# Designing a minibinder against endonuclease I

The target is endonuclease I from Oceanospirillaceae.

Target sequence: MNYLGLKSACLITLGIFTSLHSVADGQTKIDDPKKASNDIFWDEIYSQGGESFFCKQPFEGKTRRIIAGHVYNTQLMIDFYNCGTKSRCRRSNTDYKFAASDLHNIYPVTPRVELNRRNSRYAELPSSKDQFPNLNCSYKSNFQTVEPADDIKGNIARIIFYMHDAYDLPILDGVYMLMEWNEKDPVDQAERDRNILVEKIQGNRNRFIDNPHAVKDIEMKVNK

Starting binder: SEELRRAQADWARINELVDEIYDRGLDDEVDWDRVFEILDENGDAATVARLERILEEADRRAR

Computed backbone of the complex, before any changes:
Amino acid sequence: MNYLGLKSACLITLGIFTSLHSVADGQTKIDDPKKASNDIFWDEIYSQGGESFFCKQPFEGKTRRIIAGHVYNTQLMIDFYNCGTKSRCRRSNTDYKFAASDLHNIYPVTPRVELNRRNSRYAELPSSKDQFPNLNCSYKSNFQTVEPADDIKGNIARIIFYMHDAYDLPILDGVYMLMEWNEKDPVDQAERDRNILVEKIQGNRNRFIDNPHAVKDIEMKVNK
Amino acid sequence: SEELRRAQADWARINELVDEIYDRGLDDEVDWDRVFEILDENGDAATVARLERILEEADRRAR
């Protein structure tokens, strides 16, 4: 009558190894990309307005003129996770759901800029003219590539490095270029404040904002 | 390649369509989530029937 004691001991040992979440890689608190973009983004971050990310257009609160945009684009996530359509990825791919819901990657954009940018890579476009000269905005685009304004290049680099570090997502934009962007456009106070706010919402920080030199860890990893 | 040229032409047509939305002052009435859904799900098809007649003329100007 002692088989229960033996089975209990085996069961206890097994249970220890299967329950640990890896929080070192990314956030796991928000698993609904539409809720992240449509509800949490507005209610928790931009209820009092702000500026659009790429062209600094001001807004005073939730408005049709501003949408949530992904700095690391979701098409690259879909391709990497190989999860089918965006709708199917949102419904049934856990890794996509966490990555696409990550508020460190979600910023206010105007629809005009976002439709131009869509799934483009970041690049330097020295031969191009400003795409939106009437917005007084240093934003250049060609088919599939964009060059953002100098004063957000560092922000973008730190977001891309974060998404790579957190979710093992690929860096297709040129690691050396992004490292130069990170160096030449250092972290500002708005970036640090947002990092703290997002931590309060989803439980983790972008470590490349806290320590921009941590990009050296990525360089060593990619070069292996 | 021919696929790349078609995709570039589509990108240019989408930019022109977005310019029209703003030039006509429809940007406050347009459901942008619906715009992205249509463009994400569909190929050109006369840029999805002129983006479904600019979303039924921005829902009859928010009628």
């Amino acid at each position: 009558m002692n088989y229960l004691g033996l089975k209990s001991a085996c069961l206890i040992t097994l249970g220890i190894f299967t329950s640990l979440h890896s929080v070192a890689d990314g956030q796991t608190k928000i698993d609904d990309p539409k809720k992240a973009s449509n509800d949490i983004f507005w209610d928790e971050i931009y209820s009092q307005g702000g500026e659009s990310f790429f062209c600094k257009q001001p807004f005073e609160g939730k408005t049709r003129r501003i949408i949530a945009g992904h700095v690391y684009n979701t098409q690259l996530m879909i391709d990497f996770y190989n999860c089918g359509t965006k709708s199917r990825c949102r419904r049934s791919n856990t890794d996509y759901k966490f990555a696409a819901s990550d508020l460190h990657n979600i910023y206010p954009v105007t629809p005009r800029v976002e439709l131009n940018r869509r799934n483009s890579r970041y690049a330097e476009l020295p031969s191009s003219k400003d795409q939106f000269p009437n917005l007084n905005c240093s934003y250049k685009s060609n088919f599939q590539t964009v060059e953002p304004a100098d004063d957000i290049k560092g922000n973008i680099a730190r977001i891309i490095f974060y998404m790579h570090d957190a979710y093992d997502l690929p860096i297709l934009d040129g690691v050396y270029m992004l490292m130069e962007w990170n160096e030449k456009d250092p972290v500002d106070q708005a970036e640090r404040d947002r990092n703290i706010l997002v931590e309060k919402i989803q439980g983790n920080r972008n470590r490349f904002i806290d320590n921009p030199h941590a990009v050296k860890d990525i360089e060593m990893k990619v070069n292996k | 390649s021919e696929e790349l040229r078609r995709a570039q032409a589509d990108w240019a047509r989408i930019n022109e369509l977005v310019d029209e939305i703003y030039d006509r002052g429809l940007d406050d009435e347009v459901d942008w989530d619906r715009v992205f859904e249509i463009l994400d799900e569909n190929g050109d098809a006369a840029t999805v029937a002129r983006l479904e007649r600019i979303l039924e003329e921005a829902d009859r100007r928010a009628r």

All structures and outcomes here are computed predictions, and none has been tested experimentally.

## 1. Positions 18 and 36

The mutant changes V to E at position 18, in the binder's first helix, and F to I at position 36, in its second. By the model, it is less likely to bind than the starting design, which remains the baseline.

Both replacements keep their partners: target R112 and L115 for position 18, and target I67, E114 and L115 for position 36. A carboxylate beside a leucine may be costly, especially as E18 forms no salt bridge with R112, but the mutations are not tested separately.

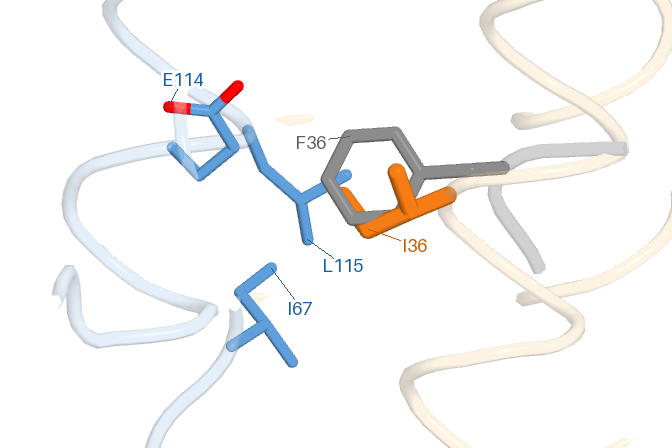
F to I at position 36 beside target I67, E114 and L115, with the old side chain gray, the new one orange and target residues blue. Dashes in these pictures mark polar contacts in a single prediction; a bond that most other predictions lack is treated as absent in the text.

## 2. Position 11

W to F at position 11, in the first helix, is expected to hurt, and the baseline stands.

The tryptophan lies against target N142 and F143 and hydrogen-bonds to the backbone of target N116. Phenylalanine touches N116 and F143, but loses N142 and has no ring NH to donate. This single mutation suggests that the site wants the indole's reach and hydrogen bond, beyond mere aromaticity.

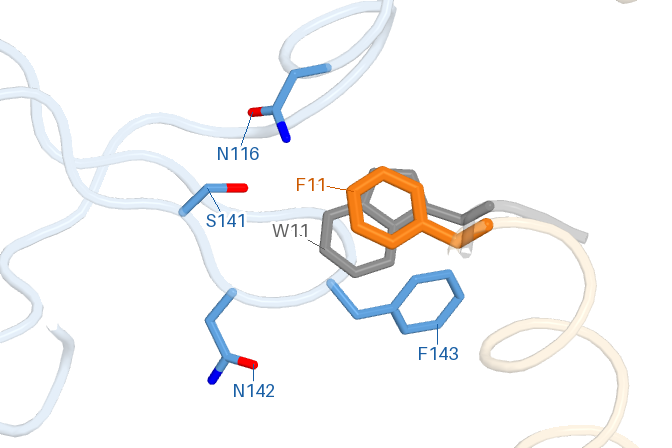
W to F at position 11, with target N116, S141, N142 and F143.

## 3. Positions 8 and 33

With Q to N at position 8 and D to H at position 33, the mutant is far less likely to bind, by the model. Neither mutation is kept.

Position 8 still meets target F143. In the second helix, D33 only grazes target N38, whereas H33 settles against target I67. Binder W11 loses target N142, but these modest changes do not explain so large a drop.

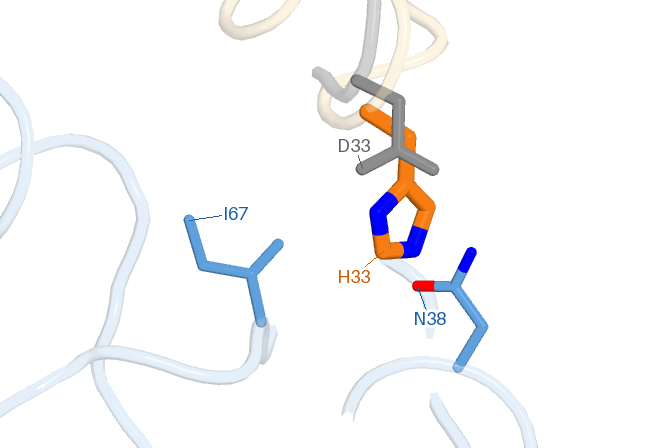
D to H at position 33, with target N38 and I67.

## 4. Positions 8 and 15

Changing Q to H at position 8 and N to F at position 15 is expected to make little difference, so the baseline stays.

H8 keeps the contact with target F143. Where N15 merely brushes target N116, the phenyl ring reaches N116, Q131 and F132. However, binder W11 and V30 lose their hydrogen bonds to the target, which may cancel the added burial.

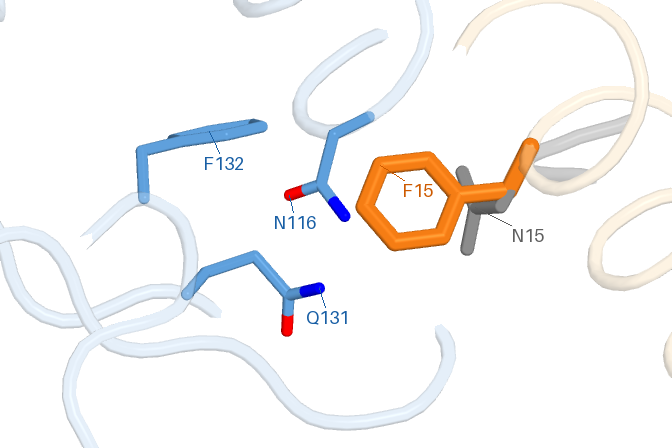
N to F at position 15, with target N116, Q131 and F132.

## 5. Positions 8 and 36

Q to E at position 8 and F to V at position 36 are together expected to help. This mutant becomes the baseline.

E8 rests against target F143 as glutamine does. The smaller V36 gives up target I67 and E114, keeping only L115. Meanwhile the first helix gains contacts: binder W11 reaches target S141, I14 meets target R118, and N15 hydrogen-bonds to target N116. Less bulk at position 36 may let that helix seat better, though E8 could also contribute.

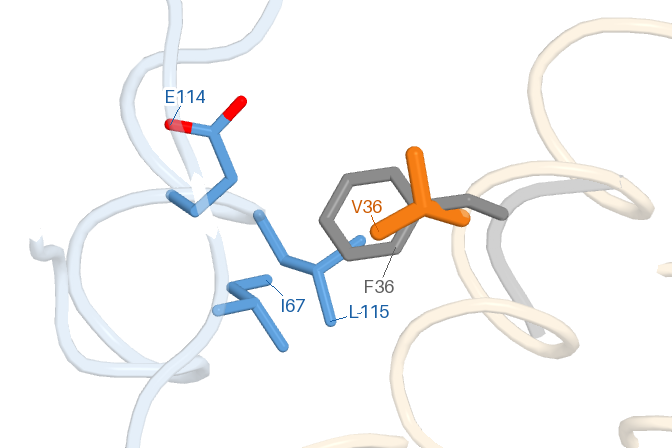
F to V at position 36, with target I67, E114 and L115.

## 6. Positions 8 and 36 again

The model rates a mutant with E to K at position 8 and V to F at position 36 as less likely to bind. The baseline keeps E8 and V36.

K8 still touches target F143, and F36 regains target I67 and E114. Yet binder W11 loses target S141, I14 loses target R118, and V35 loses target L115. This fits the idea that a large ring at position 36 costs contacts elsewhere, although the charge reversal is an equally untested explanation.

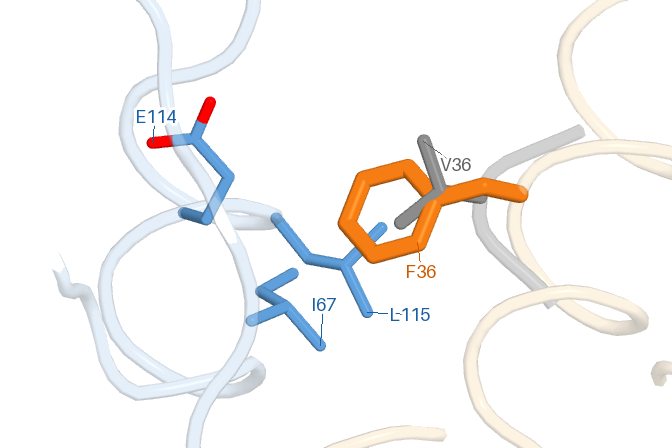
V to F at position 36, with target I67, E114 and L115.

## 7. Positions 4 and 22

L to I at position 4 and Y to R at position 22, near opposite ends of the first helix, are expected to hurt. Both are dropped.

L4 lies against target F143, which the β-branched isoleucine hardly reaches. Y22 rests along target R112, and arginine in its place brings two positive charges together. Either lost packing or repulsion could be responsible.

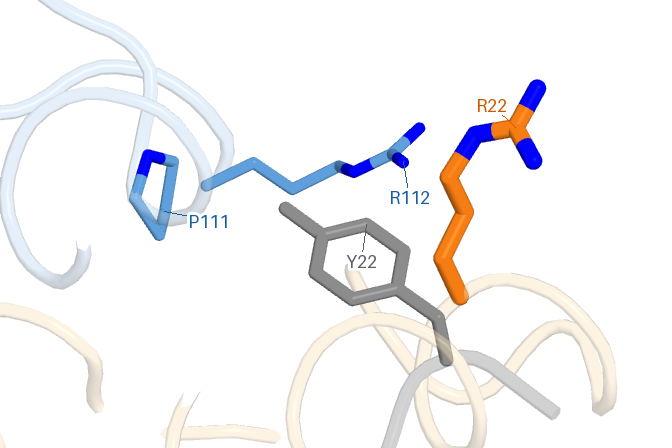
Y to R at position 22, with target P111 and R112.

## 8. Positions 33 and 39

The next mutant has D to I at position 33 and L to Y at position 39, both in the second helix. It is more likely to bind, by the model, and becomes the baseline.

Like the aspartate, I33 only skims target N38 and I67. Position 39 trades a backbone hydrogen bond with target R118 for packing against it, and binder E41 gains a salt bridge with target R90. An aromatic ring suits arginine's flat, charged group, but removing the charge at position 33 may matter too.

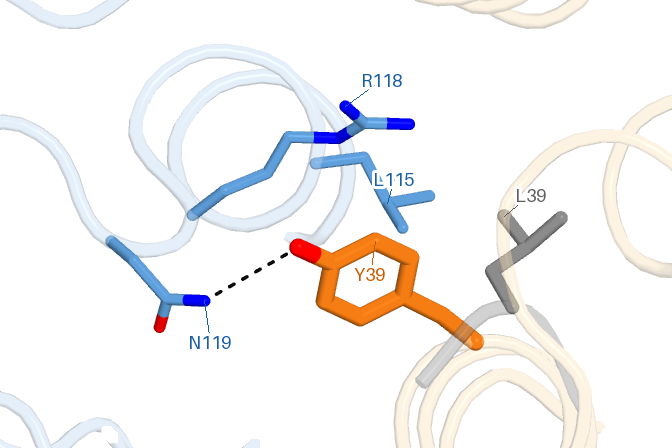
L to Y at position 39, with target L115, R118 and N119.

## 9. Positions 14 and 22

I to F at position 14 with Y to A at position 22 is expected to hurt badly. The baseline is unchanged.

F14 makes fuller contact with target L115 and R118 than isoleucine does. Alanine, however, loses both the tyrosine's packing against target R112 and its hydrogen bond to that residue's backbone. This loss is the likelier cause, though crowding by F14 cannot be excluded.

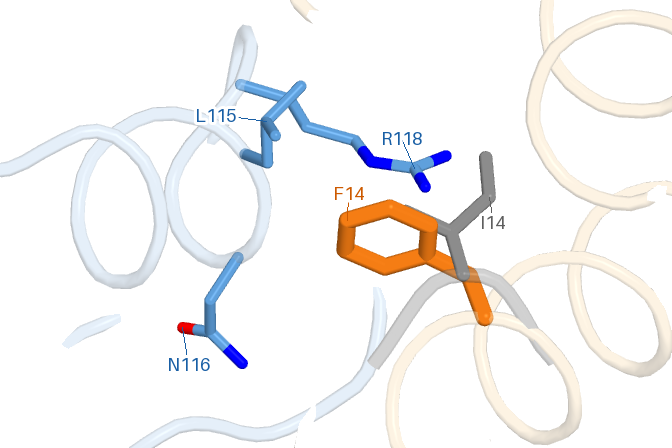
I to F at position 14, with target L115, N116 and R118.

## 10. Positions 28 and 30

In the binder's loop, D to Q at position 28 and V to S at position 30 leave the mutant less likely to bind, by the model. Neither is carried forward.

Q28 stays against target R65 and adds a hydrogen bond to it. V30's backbone hydrogen bond to target R64 disappears with serine. Since serine has the same backbone groups, valine probably acts by shaping the loop.

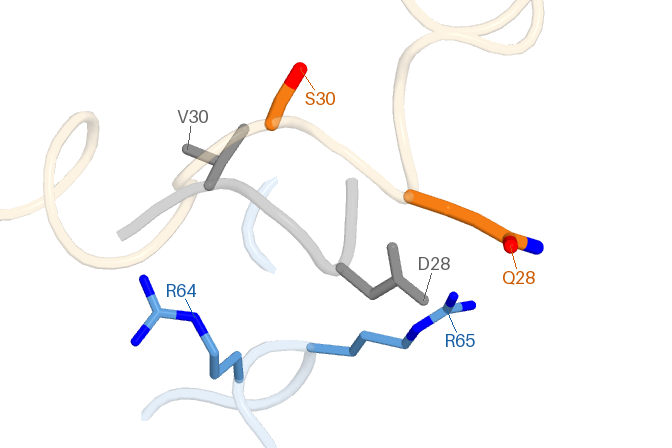
D to Q at position 28 and V to S at position 30, with target R64 and R65.

## 11. Positions 4 and 30

The expected effect of L to F at position 4 and V to N at position 30 is to hurt, so the baseline holds.

F4 preserves the contact with target F143. N30, like serine, loses the bond to target R64, and binder D28 slips from target R65. The repeated loss suggests that polar side chains at position 30 unsettle the loop, although neither is tested alone.

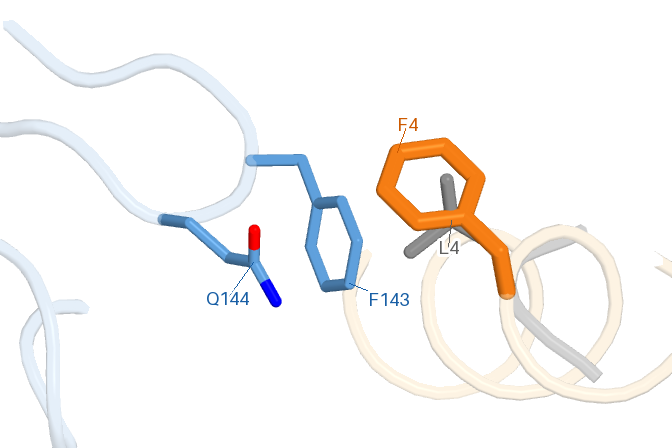
L to F at position 4, with target F143 and Q144.

## 12. Position 10

D to N at position 10, in the first helix, makes the binder more likely to bind, by the model. The mutant is the new baseline.

Neither residue touches the target consistently, and binder E41 even loses its salt bridge with target R90. The contacts do not explain the gain; removing a charge might affect the helix itself.

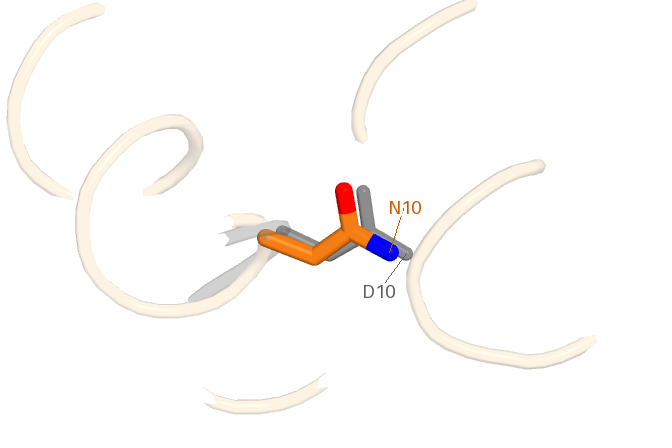
D to N at position 10, with no target residue close enough to be drawn.

## 13. Position 28

D to Y at position 28 is expected neither to help nor to hurt appreciably, and the baseline retains aspartate.

Tyrosine gives up the salt bridge with target R65 but still lies against it, and adds a backbone hydrogen bond to target R64. A negative charge here seems dispensable when other contacts replace it.

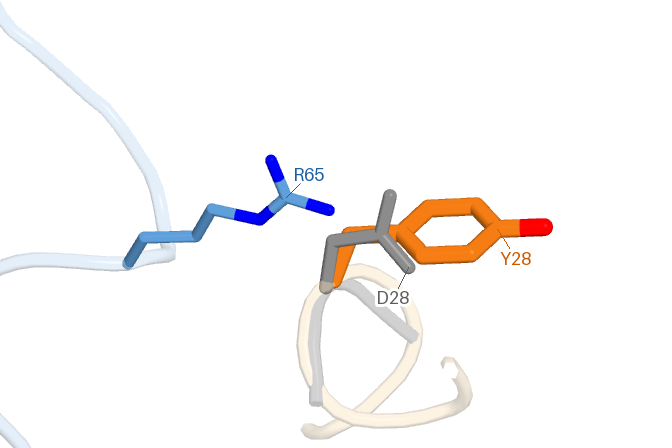
D to Y at position 28, with target R65.

## 14. Positions 22 and 35

By the model, Y to N at position 22 and V to P at position 35 make the binder much less likely to bind. The mutant is discarded.

The binder shifts on the target. N22 leaves target R112 for K86 and R118, while P35 loses valine's contact with target L115. Binder D19's salt bridge with R112 also breaks. Proline lacks a backbone NH and probably distorts the second helix, on top of the loss of the tyrosine.

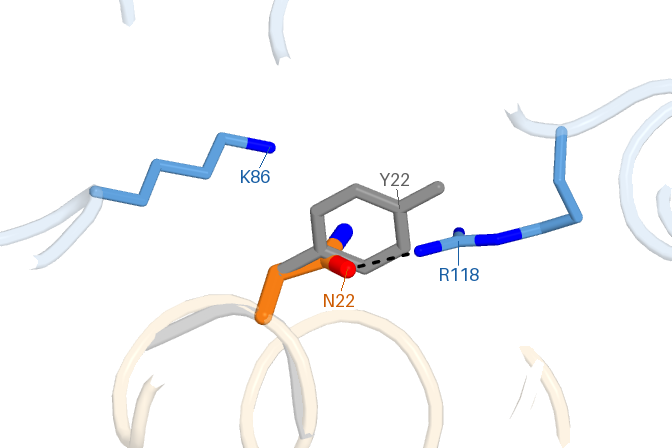
Y to N at position 22, with the old binder laid onto the new pose and target K86 and R118 drawn.

## 15. Positions 39 and 42

Y to W at position 39 and N to D at position 42 are expected to hurt severely, and neither is kept.

W39 touches target N119 as well as R118, while position 42 has no lasting target contact either way. Salt bridges from binder E37 to target K34 and from binder D40 to target R118 are lost. The larger ring may displace the second helix, or the added charge may disturb an already acidic stretch.

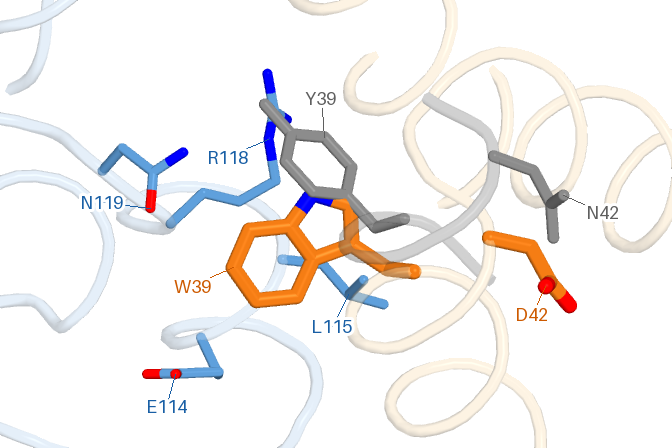
Y to W at position 39 and N to D at position 42, with target E114, L115, R118 and N119.

## What this target wants

The best design is mutant 12, which carries E8, N10, I33, V36 and Y39. By the model, it is far more likely to bind than the starting design, and its interface is predicted with confidence.

Final binder: SEELRRAEANWARINELVDEIYDRGLDDEVDWIRVVEIYDENGDAATVARLERILEEADRRAR

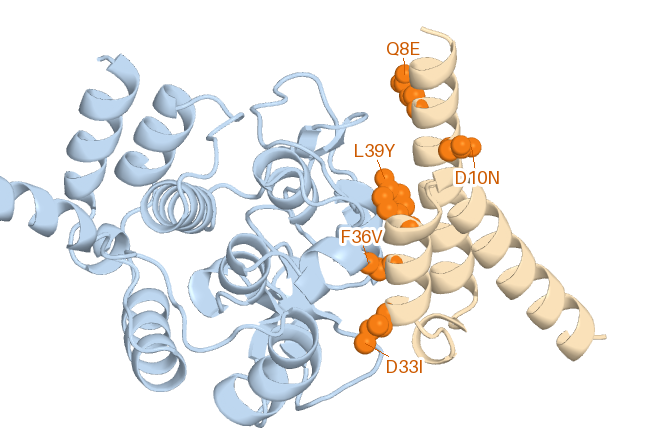
The whole final complex, with the target pale blue, the binder pale orange and side chains that differ from the start as orange spheres.

On the first helix, the predictions favor L4, A7 and E8 around target F143, and tryptophan at position 11, which also hydrogen-bonds to target N116, as does binder N15. Target R112 is held by hydrophobic V18, acidic D19 and aromatic Y22. Away from the interface, neutral asparagine is preferred to aspartate at position 10.

In the loop, the favored design offers acidic D27 and D28 to target R65, though tyrosine is tolerated at 28. The backbones of binder E29 and V30 hydrogen-bond to target R64.

On the second helix, the predictions favor hydrophobic W32, V35 and a compact V36 around target L115, and tyrosine at 39 against target R118. Acidic E37 pairs with target K34, and D40 with target K86 and R118.

The predictions argue against phenylalanine at position 11. Less firmly, because these mutations come in pairs, they disfavor replacing Y22, polar residues at 30, proline at 35 and tryptophan at 39. Extra contacts at one position are worth little when they cost established ones elsewhere.